Computational Notebook: Antibody Fv Variants against an ArsR-Type Domain

Target, HTH arsR-type domain-containing protein from Methanobrevibacter: MEEELIEVISIVQSSENIEKILNYLENRIKTPTKIAKALNLSQANVSRTLKKLMKYGLVEILNPSVKVGRLYTITDLGKKALYYAKK
Starting binder, an antibody Fv with heavy chain (HC) and light chain (LC), each numbered sequentially from 1: VH: QVQLQESGPGLVKPSETLSLTCTVSGGSVSASFSLQGWIRQPPGKGLEWIGSIFLLVNIKYNPSLKSRVTISVDTSKNQFSLKMNSMTAADTAVYYCARNWNDYDPDDDDYHPVAFYYWGQGTLVTVSS VL: QSALTQPPSVSGAPGQRVAISCTGSSAGFVGSIIVHWYQQLPRTAPKLLIYGNSKRPSGVPDRFSGSQSGTSASLVITGLQPEDEADYFCQSSDGSLSRFVFGTGTKVTVL

Folding the sequences together gives this model.
């Protein structure tokens, strides 16, 4: 349990963009396009980052059956990783 | 003018299944960012979230009830429903359906869509021994 | 399990200020939480009073205010009126919609 949490804390700390995206999603539900616009990041960067965050269980898709307009938000594990990754 | 109305039996025998339906009027169960939920309140006690459905597909249940609860939506009737198996006297409560705001704007609002703004009047379900 | 603890009751005379705390258990909550508040008048359904920690829906008087710090939140009623006598529940949820927890409830009595 602690080793799994240590790994995801390390993932958050590995990239400023990961921390920015998780922090933005902490109390928001947004599409990749809205995330990209809000954070001034490319859609490709946001998409790749969200895919990685999904792999580690730090974000989830709330409407996975749609092909367009997928809504992302932070998970409980993502909130913990973000909280412990901050100084 | 959104209104919610619970319907179903007020009396359920022990071990049987409760089936409740919430009819939505003045709004759509499939509205953008829609959250529909079921909450119950034993007489004289607090509120307990049973489960909810977001955007018709993201269904979540209270872990303490998950093994015996099913929530579903019928968009053609503008209704959502609760089934709860294996009822006992401890399940005697007022059952509420509730939903979030219809006019949430995802572009401009830091508003989190998980607040229950519209509530039904509640229906008392008694589990008789 | 996750829990939100509130005092069982608070009271005040008309015109006074009362505050209701809502404290998240360490087992269920970490970091900043989002808290909503509901007023339940006798024999009625709950009514959303405060959402997103501090925002008021249309029609809710500004004598009701909310705040949050860490895993705790507070509802303040100023200028207490007889019609404010009710039960008050906090509620927390996360963005993944996987956890909806209602507080234990607080009865406000107007003396």
């Amino acid at each position: 349990m602690e080793e799994e949490l240590i790994e995801v804390i390390s993932i958050v700390q590995s990239s400023e963009n990961i921390e920015k995206i998780l922090n933005y999603l902490e109390n928001r539900i947004k599409t990749p396009t809205k995330i990209a616009k809000a954070l001034n990041l490319s859609q490709a960067n946001v998409s790749r980052t969200l895919k990685k965050l999904m792999k580690y269980g730090l974000v989830e898709i709330l409407n996975p059956s749609v092909k367009v307009g997928r809504l992302y938000t932070i998970t409980d594990l993502g909130k913990k990783a973000l909280y412990y990754a901050k100084k | 003018q959104v209104q919610l109305q619970e319907s179903g039996p007020g009396l359920v025998k022990p071990s049987e299944t409760l089936s409740l339906t919430c009819t939505v009027s003045g709004g759509s169960v499939s509205a953008s960012f829609s959250l529909q939920g079921w909450i119950r309140q034993p007489p004289g006690k607090g509120l307990e979230w049973i489960g909810s459905i977001f955007l018709l597909v993201n269904i979540k249940y209270n872990p303490s009830l998950k093994s015996r609860v099913t929530i579903s939506v019928d968009t053609s009737k503008n209704q959502f429903s609760l089934k709860m198996n294996s009822m006992t006297a401890a399940d005697t409560a007022v059952y509420y359906c509730a939903r979030n705001w219809n006019d949430y704007d995802p572009d401009d609002d830091d508003y989190h869509p998980v607040a229950f703004y519209y509530w039904g009047q509640g229906t008392l379900v008694t589990v008789s021994s | 399990q996750s829990a939100l603890t509130q005092p069982p009751s608070v009271s005040g005379a008309p015109g006074q200020r009362v505050a209701i705390s809502c404290t998240g258990s360490s087992a269920g909550f970490v970091g900043s939480i989002i808290v909503h508040w509901y007023q339940q008048l006798p024999r009625t359904a709950p009514k959303l009073l405060i959402y997103g920690n501090s925002k008021r829906p249309s029609g809710v008087p500004d004598r009701f205010s909310g705040s949050q710090s860490g895993t705790s939140a507070s509802l303040v009623i100023t200028g207490l009126q007889p019609e404010d006598e009710a039960d008050y529940f906090c509620q927390s949820s996360d963005g993944s919609l996987s956890r909806f927890v209602f507080g234990t409830g607080t009865k406000v009595t107007v003396l």

Structures and effects alike were computed, each effect being read from a model's scoring of the predicted interface, and no experiment has confirmed any of them.

1. The first candidate carried two HC substitutions, F to E at position 33 and F to M at position 54. The complex between the target and this variant was predicted to bind far less tightly than the parent, here the starting binder, which was kept. In the parent, F33 (CDR-H1) lay against target L71 and F54 (CDR-H2) against target L62. With both replaced, the model gave no placement reliable enough to read contacts from. A charged E is a poor partner for a nonpolar leucine, which may have contributed, but the pair was not separated.

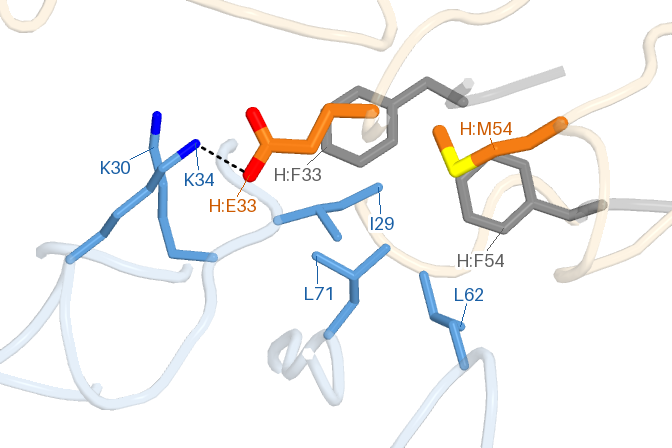
F to E at HC position 33 and F to M at HC position 54, with old side chains gray, new ones orange and target residues, including L62 and L71, blue. Only one of the repeated predictions is pictured each time, with dashes for its possible hydrogen bonds; the description keeps to bonds found in a majority of the models.

2. The second candidate combined D to R at HC position 110 with I to T at LC position 34. Provided both were present, the binder's hold on the target was predicted to loosen, and the parent stayed. Neither D110 nor R110 (CDR-H3) made a lasting contact with the target. I34 (CDR-L1) had rested against target N27, while T34 only grazed it. LC L97 picked up a contact with target L62. The smaller nonpolar surface of T may explain part of the loss, though R110 could also have mattered.

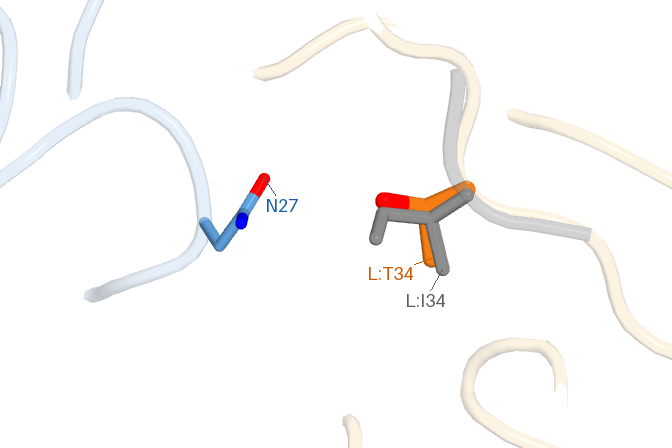
I to T at LC position 34, beside target N27.

3. Next came L to I at HC position 55 with S to E at LC position 96. Adding the two was expected to make binding weaker, so the parent was retained. I55 (CDR-H2) kept L55's contact with target N63. At position 96 (CDR-L3), S had made only light contact around target E60 and T73; E sat against target T75, with its negative charge near target E60 and D76. The salt bridge from LC R99 to D76 disappeared. Repulsion between like charges is a plausible cause.

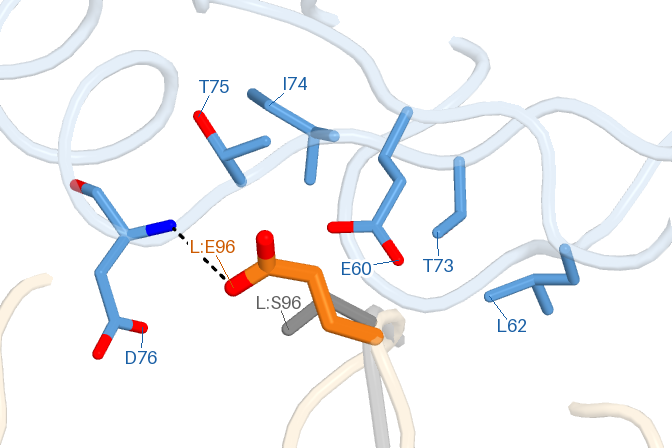
S to E at LC position 96, near target E60, T75 and D76.

4. This candidate paired I to V at LC position 34 with G to A at LC position 95. Predicted consequence: strengthened binding, and both substitutions entered the new parent. V34 still rested against target N27. G95 (CDR-L3) had only brushed its surroundings, whereas A95 settled against target T73. HC D107 gained hydrogen bonds to the backbone and side chain of target T31, while the salt bridge from HC K60 to target E60 was lost. A's extra methyl group may have helped, but the two changes were not tested apart.

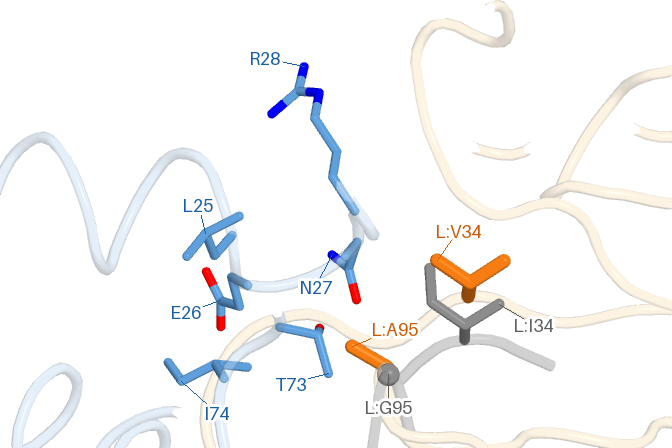
I to V at LC position 34 and G to A at LC position 95, with target N27 and T73 among the residues drawn.

5. The fifth candidate had Y to F at HC position 111 and V to Y at LC position 34. The complex with this variant was predicted to bind much less tightly than the parent, which was unchanged. Y111 (CDR-H3) had made slight contact with target N27 and R28, and V34 had rested against N27. No trustworthy arrangement emerged for the new side chains. Y is much bulkier than V, so crowding at position 34 is possible, but the contacts cannot show it.

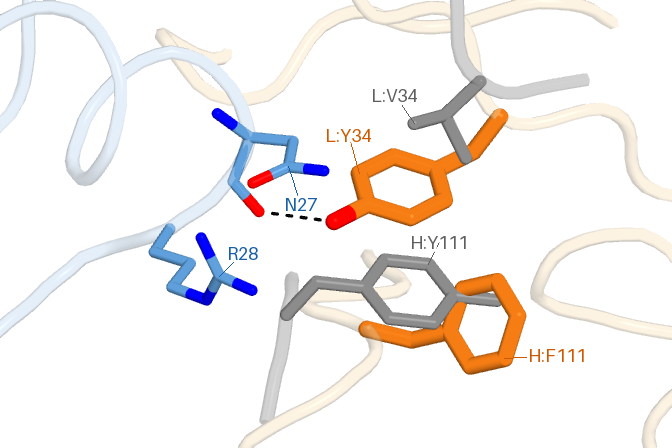
Y to F at HC position 111 and V to Y at LC position 34, near target N27 and R28.

6. Two LC substitutions followed, V to G at position 30 and A to G at position 95. Provided both were present, the hold on the target was predicted to loosen; the parent remained. V30 (CDR-L1) had lain against target K80 and Y83, but G30 merely skimmed target E26. G95 gave up A95's packing against target T73 and made a backbone hydrogen bond to it instead. HC K60 regained its salt bridge with target E60, while LC S32 and S96 lost hydrogen bonds to target K79 and E60. Losing two nonpolar side chains probably cost contact surface, in shares that stay unknown.

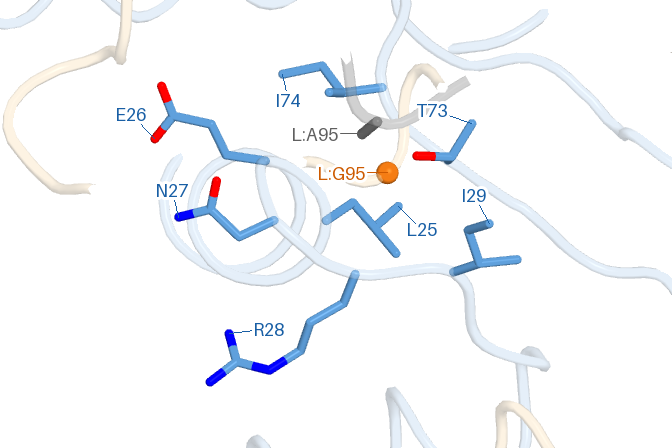
A to G at LC position 95, with target N27, I29 and T73 among the residues drawn.

7. Here a single substitution was made, D to Y at HC position 107. Adding it was expected to make binding weaker, and the parent was kept. D107 (CDR-H3) had made a backbone hydrogen bond to target K30 and side-chain hydrogen bonds to target T31, and had lain against T31 and K34. Y107 still touched T31 but turned to target G69 and L71, with a hydrogen bond to the backbone of G69. The bulk of the aromatic ring may have been hard to fit without giving up the original hydrogen bonds.

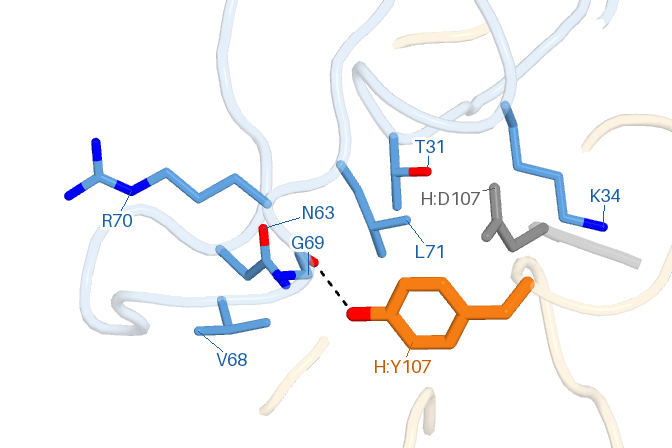
D to Y at HC position 107, near target T31, K34, G69 and L71.

8. The eighth candidate joined D to Q at HC position 110 with V to H at LC position 34. Predicted consequence: severely weakened binding, with no change of parent. In this parent D110 formed a salt bridge and a backbone hydrogen bond with target R28, and V34 rested against target N27. The model offered no dependable pose for Q110 or H34. Q is neutral and cannot form a salt bridge with R28, a likely handicap, though H34 may have done as much harm.

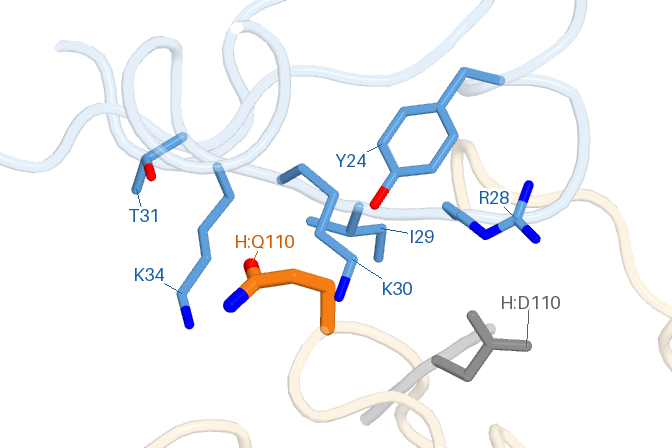
D to Q at HC position 110, the variant laid onto the earlier design's pose, with target R28, K30 and K34 among the residues drawn.

9. Position 110 of HC was then changed alone, D to E. The complex with this variant was predicted to bind less tightly than the parent, which stayed in place. The salt bridge and backbone hydrogen bond to target R28 both vanished, and E110 found no lasting contact of its own. The charge was the same, so the longer side chain of E is the likeliest reason.

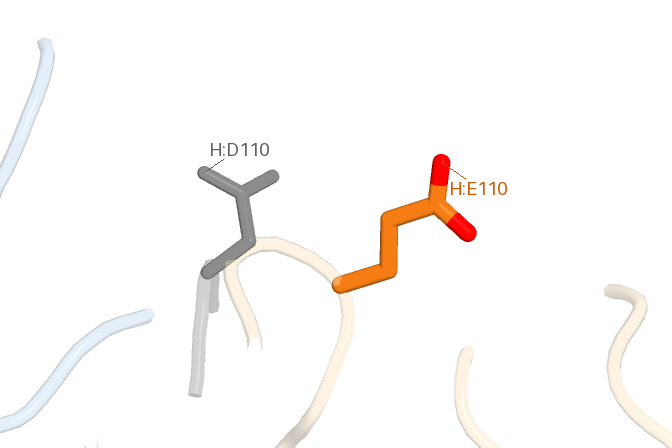
D to E at HC position 110, the old binder laid onto the new pose, with no target residue close enough to be drawn.

10. This candidate carried F to V at HC position 54 and A to I at LC position 95. Provided both were present, the binder's grip was predicted to loosen greatly, and the parent was retained. F54 had lain against target L62 and A95 against target T73. Neither replacement could be placed with confidence. V offers less nonpolar surface than F, and I is bulkier than A; either change in size could be at fault.

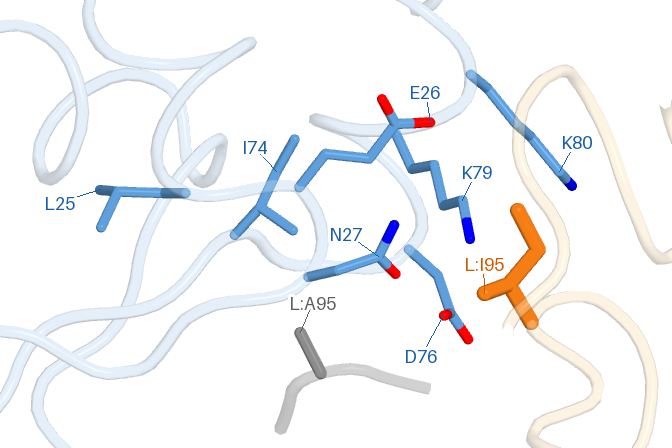
A to I at LC position 95, the variant laid onto the earlier design's pose, with target N27, I74 and D76 among the residues drawn.

11. A single substitution, V to T at LC position 34, came next. Adding it was expected to make binding weaker, so V34 stayed in the parent. T34 exchanged V34's packing against target N27 for a hydrogen bond to the same residue. HC P106 also lost its contact with target I29, and LC S32 its backbone hydrogen bond to target K79. V and T are nearly the same size, so the added polarity is the probable culprit.

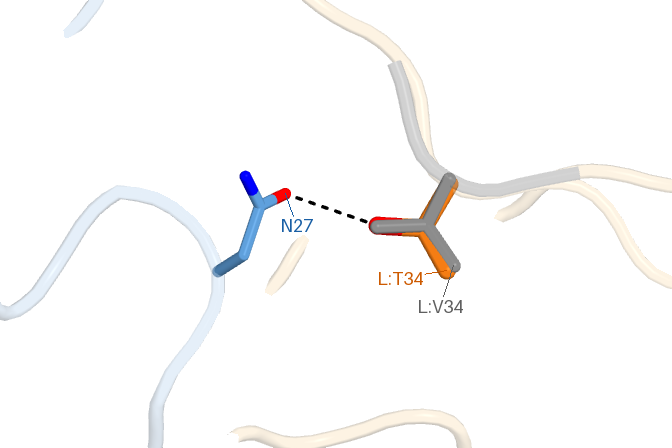
V to T at LC position 34, beside target N27.

12. S to I at LC position 96 was tried alone. Predicted consequence: weakened binding, and the parent stood. S96 had hydrogen-bonded to target E60 and lain against it. I96 moved to target N27, I29 and T73 as the whole binder resettled. HC K60 regained its salt bridge with E60, but HC D107 lost its hydrogen bonds to target T31. Nonpolar I cannot replace the hydrogen bond to E60, which may be part of the cost.

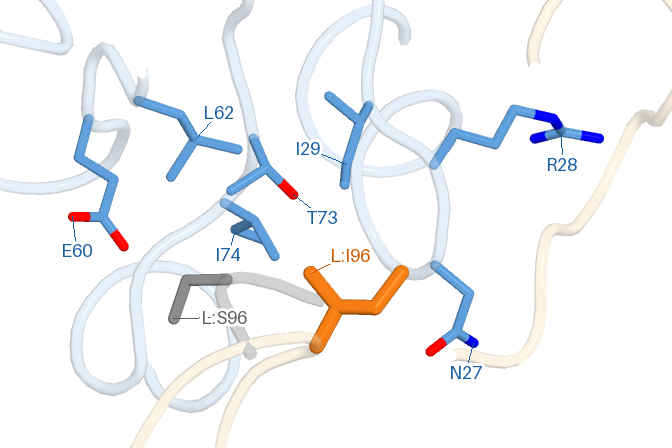
S to I at LC position 96, with target I29, E60 and T73 among the residues drawn.

13. V to E at HC position 57 was combined with G to Y at LC position 28. The complex with this variant was predicted to bind more tightly than the parent, and both substitutions were carried forward. V57 (CDR-H2) had made no lasting contact in that parent. E57 lay against target N63 and S65 and hydrogen-bonded to the backbone and side chain of S65. Position 28 (CDR-L1) stayed clear of the target with either residue. E's hydrogen bonds are the likelier source of the gain, but Y28 was never tested separately.

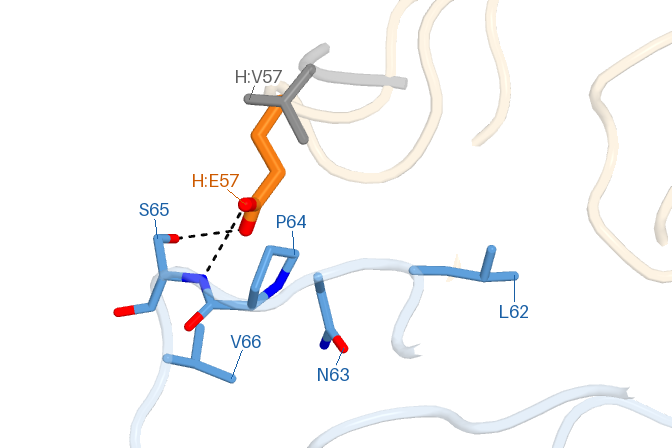
V to E at HC position 57, near target N63 and S65.

14. The next candidate had D to T at HC position 107 and V to I at LC position 34. Provided both were present, the hold on the target was predicted to stay about the same, and the parent was not replaced. D107 had formed a salt bridge with target K34. T107 hydrogen-bonded to K34 instead, made a backbone hydrogen bond to target K30 and touched target I29. I34 kept V34's contact with target N27. The new polar contacts may have offset the lost charge pairing.

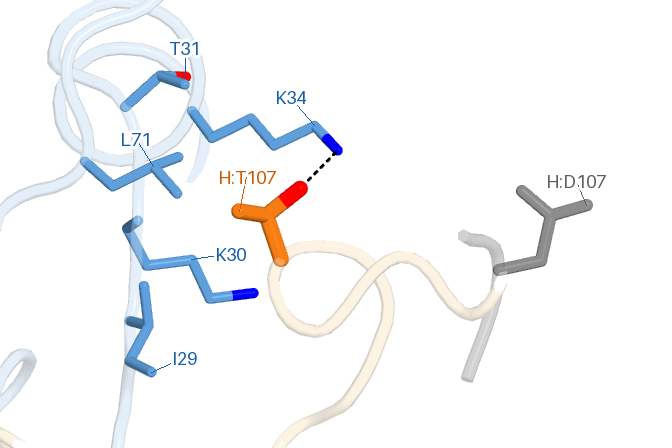
D to T at HC position 107, the old binder laid onto the new pose, with target K30, T31 and K34 among the residues drawn.

15. D to E at HC position 110 returned, now with V to S at LC position 34. Adding the pair was expected to make binding far weaker, and the parent was kept. E110 again lost the salt bridge with target R28, and S34 lost touch with target N27. Contacts from LC V30 to target Y83 and from LC S32 to target K79 went too. S is small and polar, so it probably could not supply the nonpolar contact V34 had made.

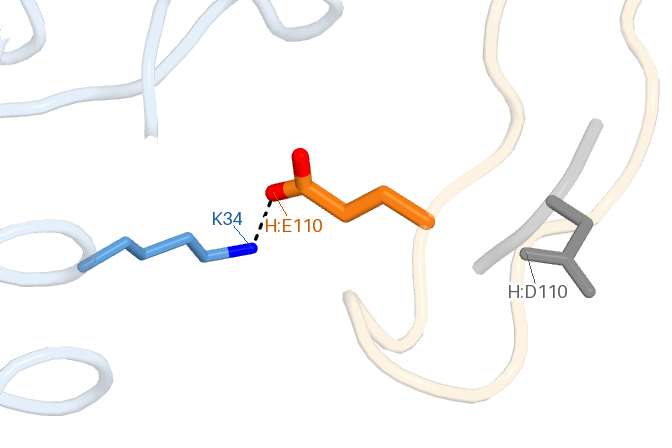
D to E at HC position 110, the old binder laid onto the new pose, with target K34 drawn.

16. The last candidate changed D to S at LC position 94 and nothing else. Predicted consequence: strengthened binding, and S94 was taken into the design. D94 (CDR-L3) had held its negative charge close to target D76; S94 only grazed that residue. Two contacts were lost, HC E57 against target S65 and the hydrogen bond from LC S96 to target E60. Relief from like-charge repulsion is the simplest explanation for a gain despite those losses.

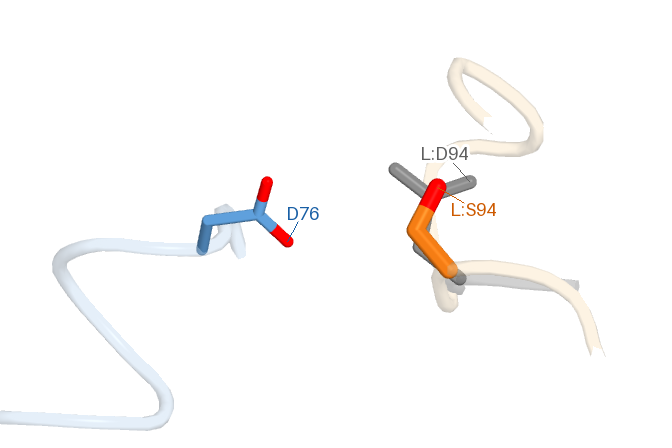
D to S at LC position 94, beside target D76.

The overall best was this last candidate, predicted to bind far more tightly than the starting binder. It differs by V to E at HC position 57 and, in LC, G to Y at 28, I to V at 34, D to S at 94 and G to A at 95.

Final binder, HC and LC: VH: QVQLQESGPGLVKPSETLSLTCTVSGGSVSASFSLQGWIRQPPGKGLEWIGSIFLLENIKYNPSLKSRVTISVDTSKNQFSLKMNSMTAADTAVYYCARNWNDYDPDDDDYHPVAFYYWGQGTLVTVSS VL: QSALTQPPSVSGAPGQRVAISCTGSSAYFVGSIVVHWYQQLPRTAPKLLIYGNSKRPSGVPDRFSGSQSGTSASLVITGLQPEDEADYFCQSSSASLSRFVFGTGTKVTVL

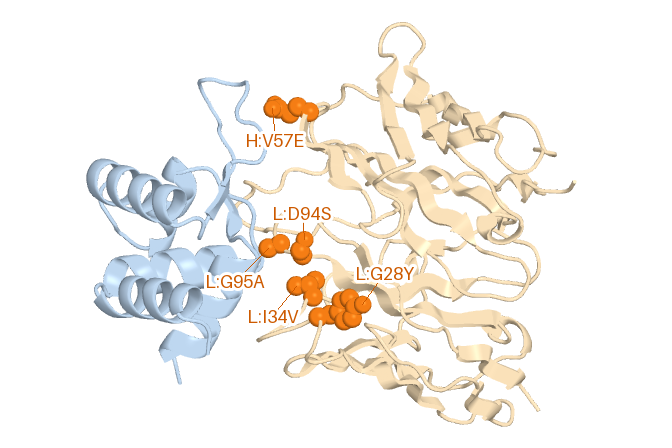
The whole final complex, target pale blue and binder pale orange, with side chains that differ from the start shown as orange spheres.

For this target, the predictions favor a compact, nonpolar residue at LC position 34, against target N27. V and I both served, T alone weakened binding, and Y, H and S appeared only in pairs that fared much worse. HC position 110 favors D, whose salt bridge with target R28 was lost even with E. HC position 107 tolerates D and perhaps T, which can hydrogen-bond near target K30 and K34, but not bulky Y.

Near target E60 and D76, added negative charge is best avoided: removing D at LC position 94 helped, and E at LC position 96 came with a loss. Small, polar S suits position 96 better than I. E at HC position 57 looks useful for reaching target S65, though it arrived with Y28.

Other lessons are less certain, because the changes came in pairs. Aromatic F at HC positions 33 and 54 appears to suit target L71 and L62, V at LC position 30 seems worth keeping beside target K80 and Y83, and A at LC position 95 looks better sized than G or I.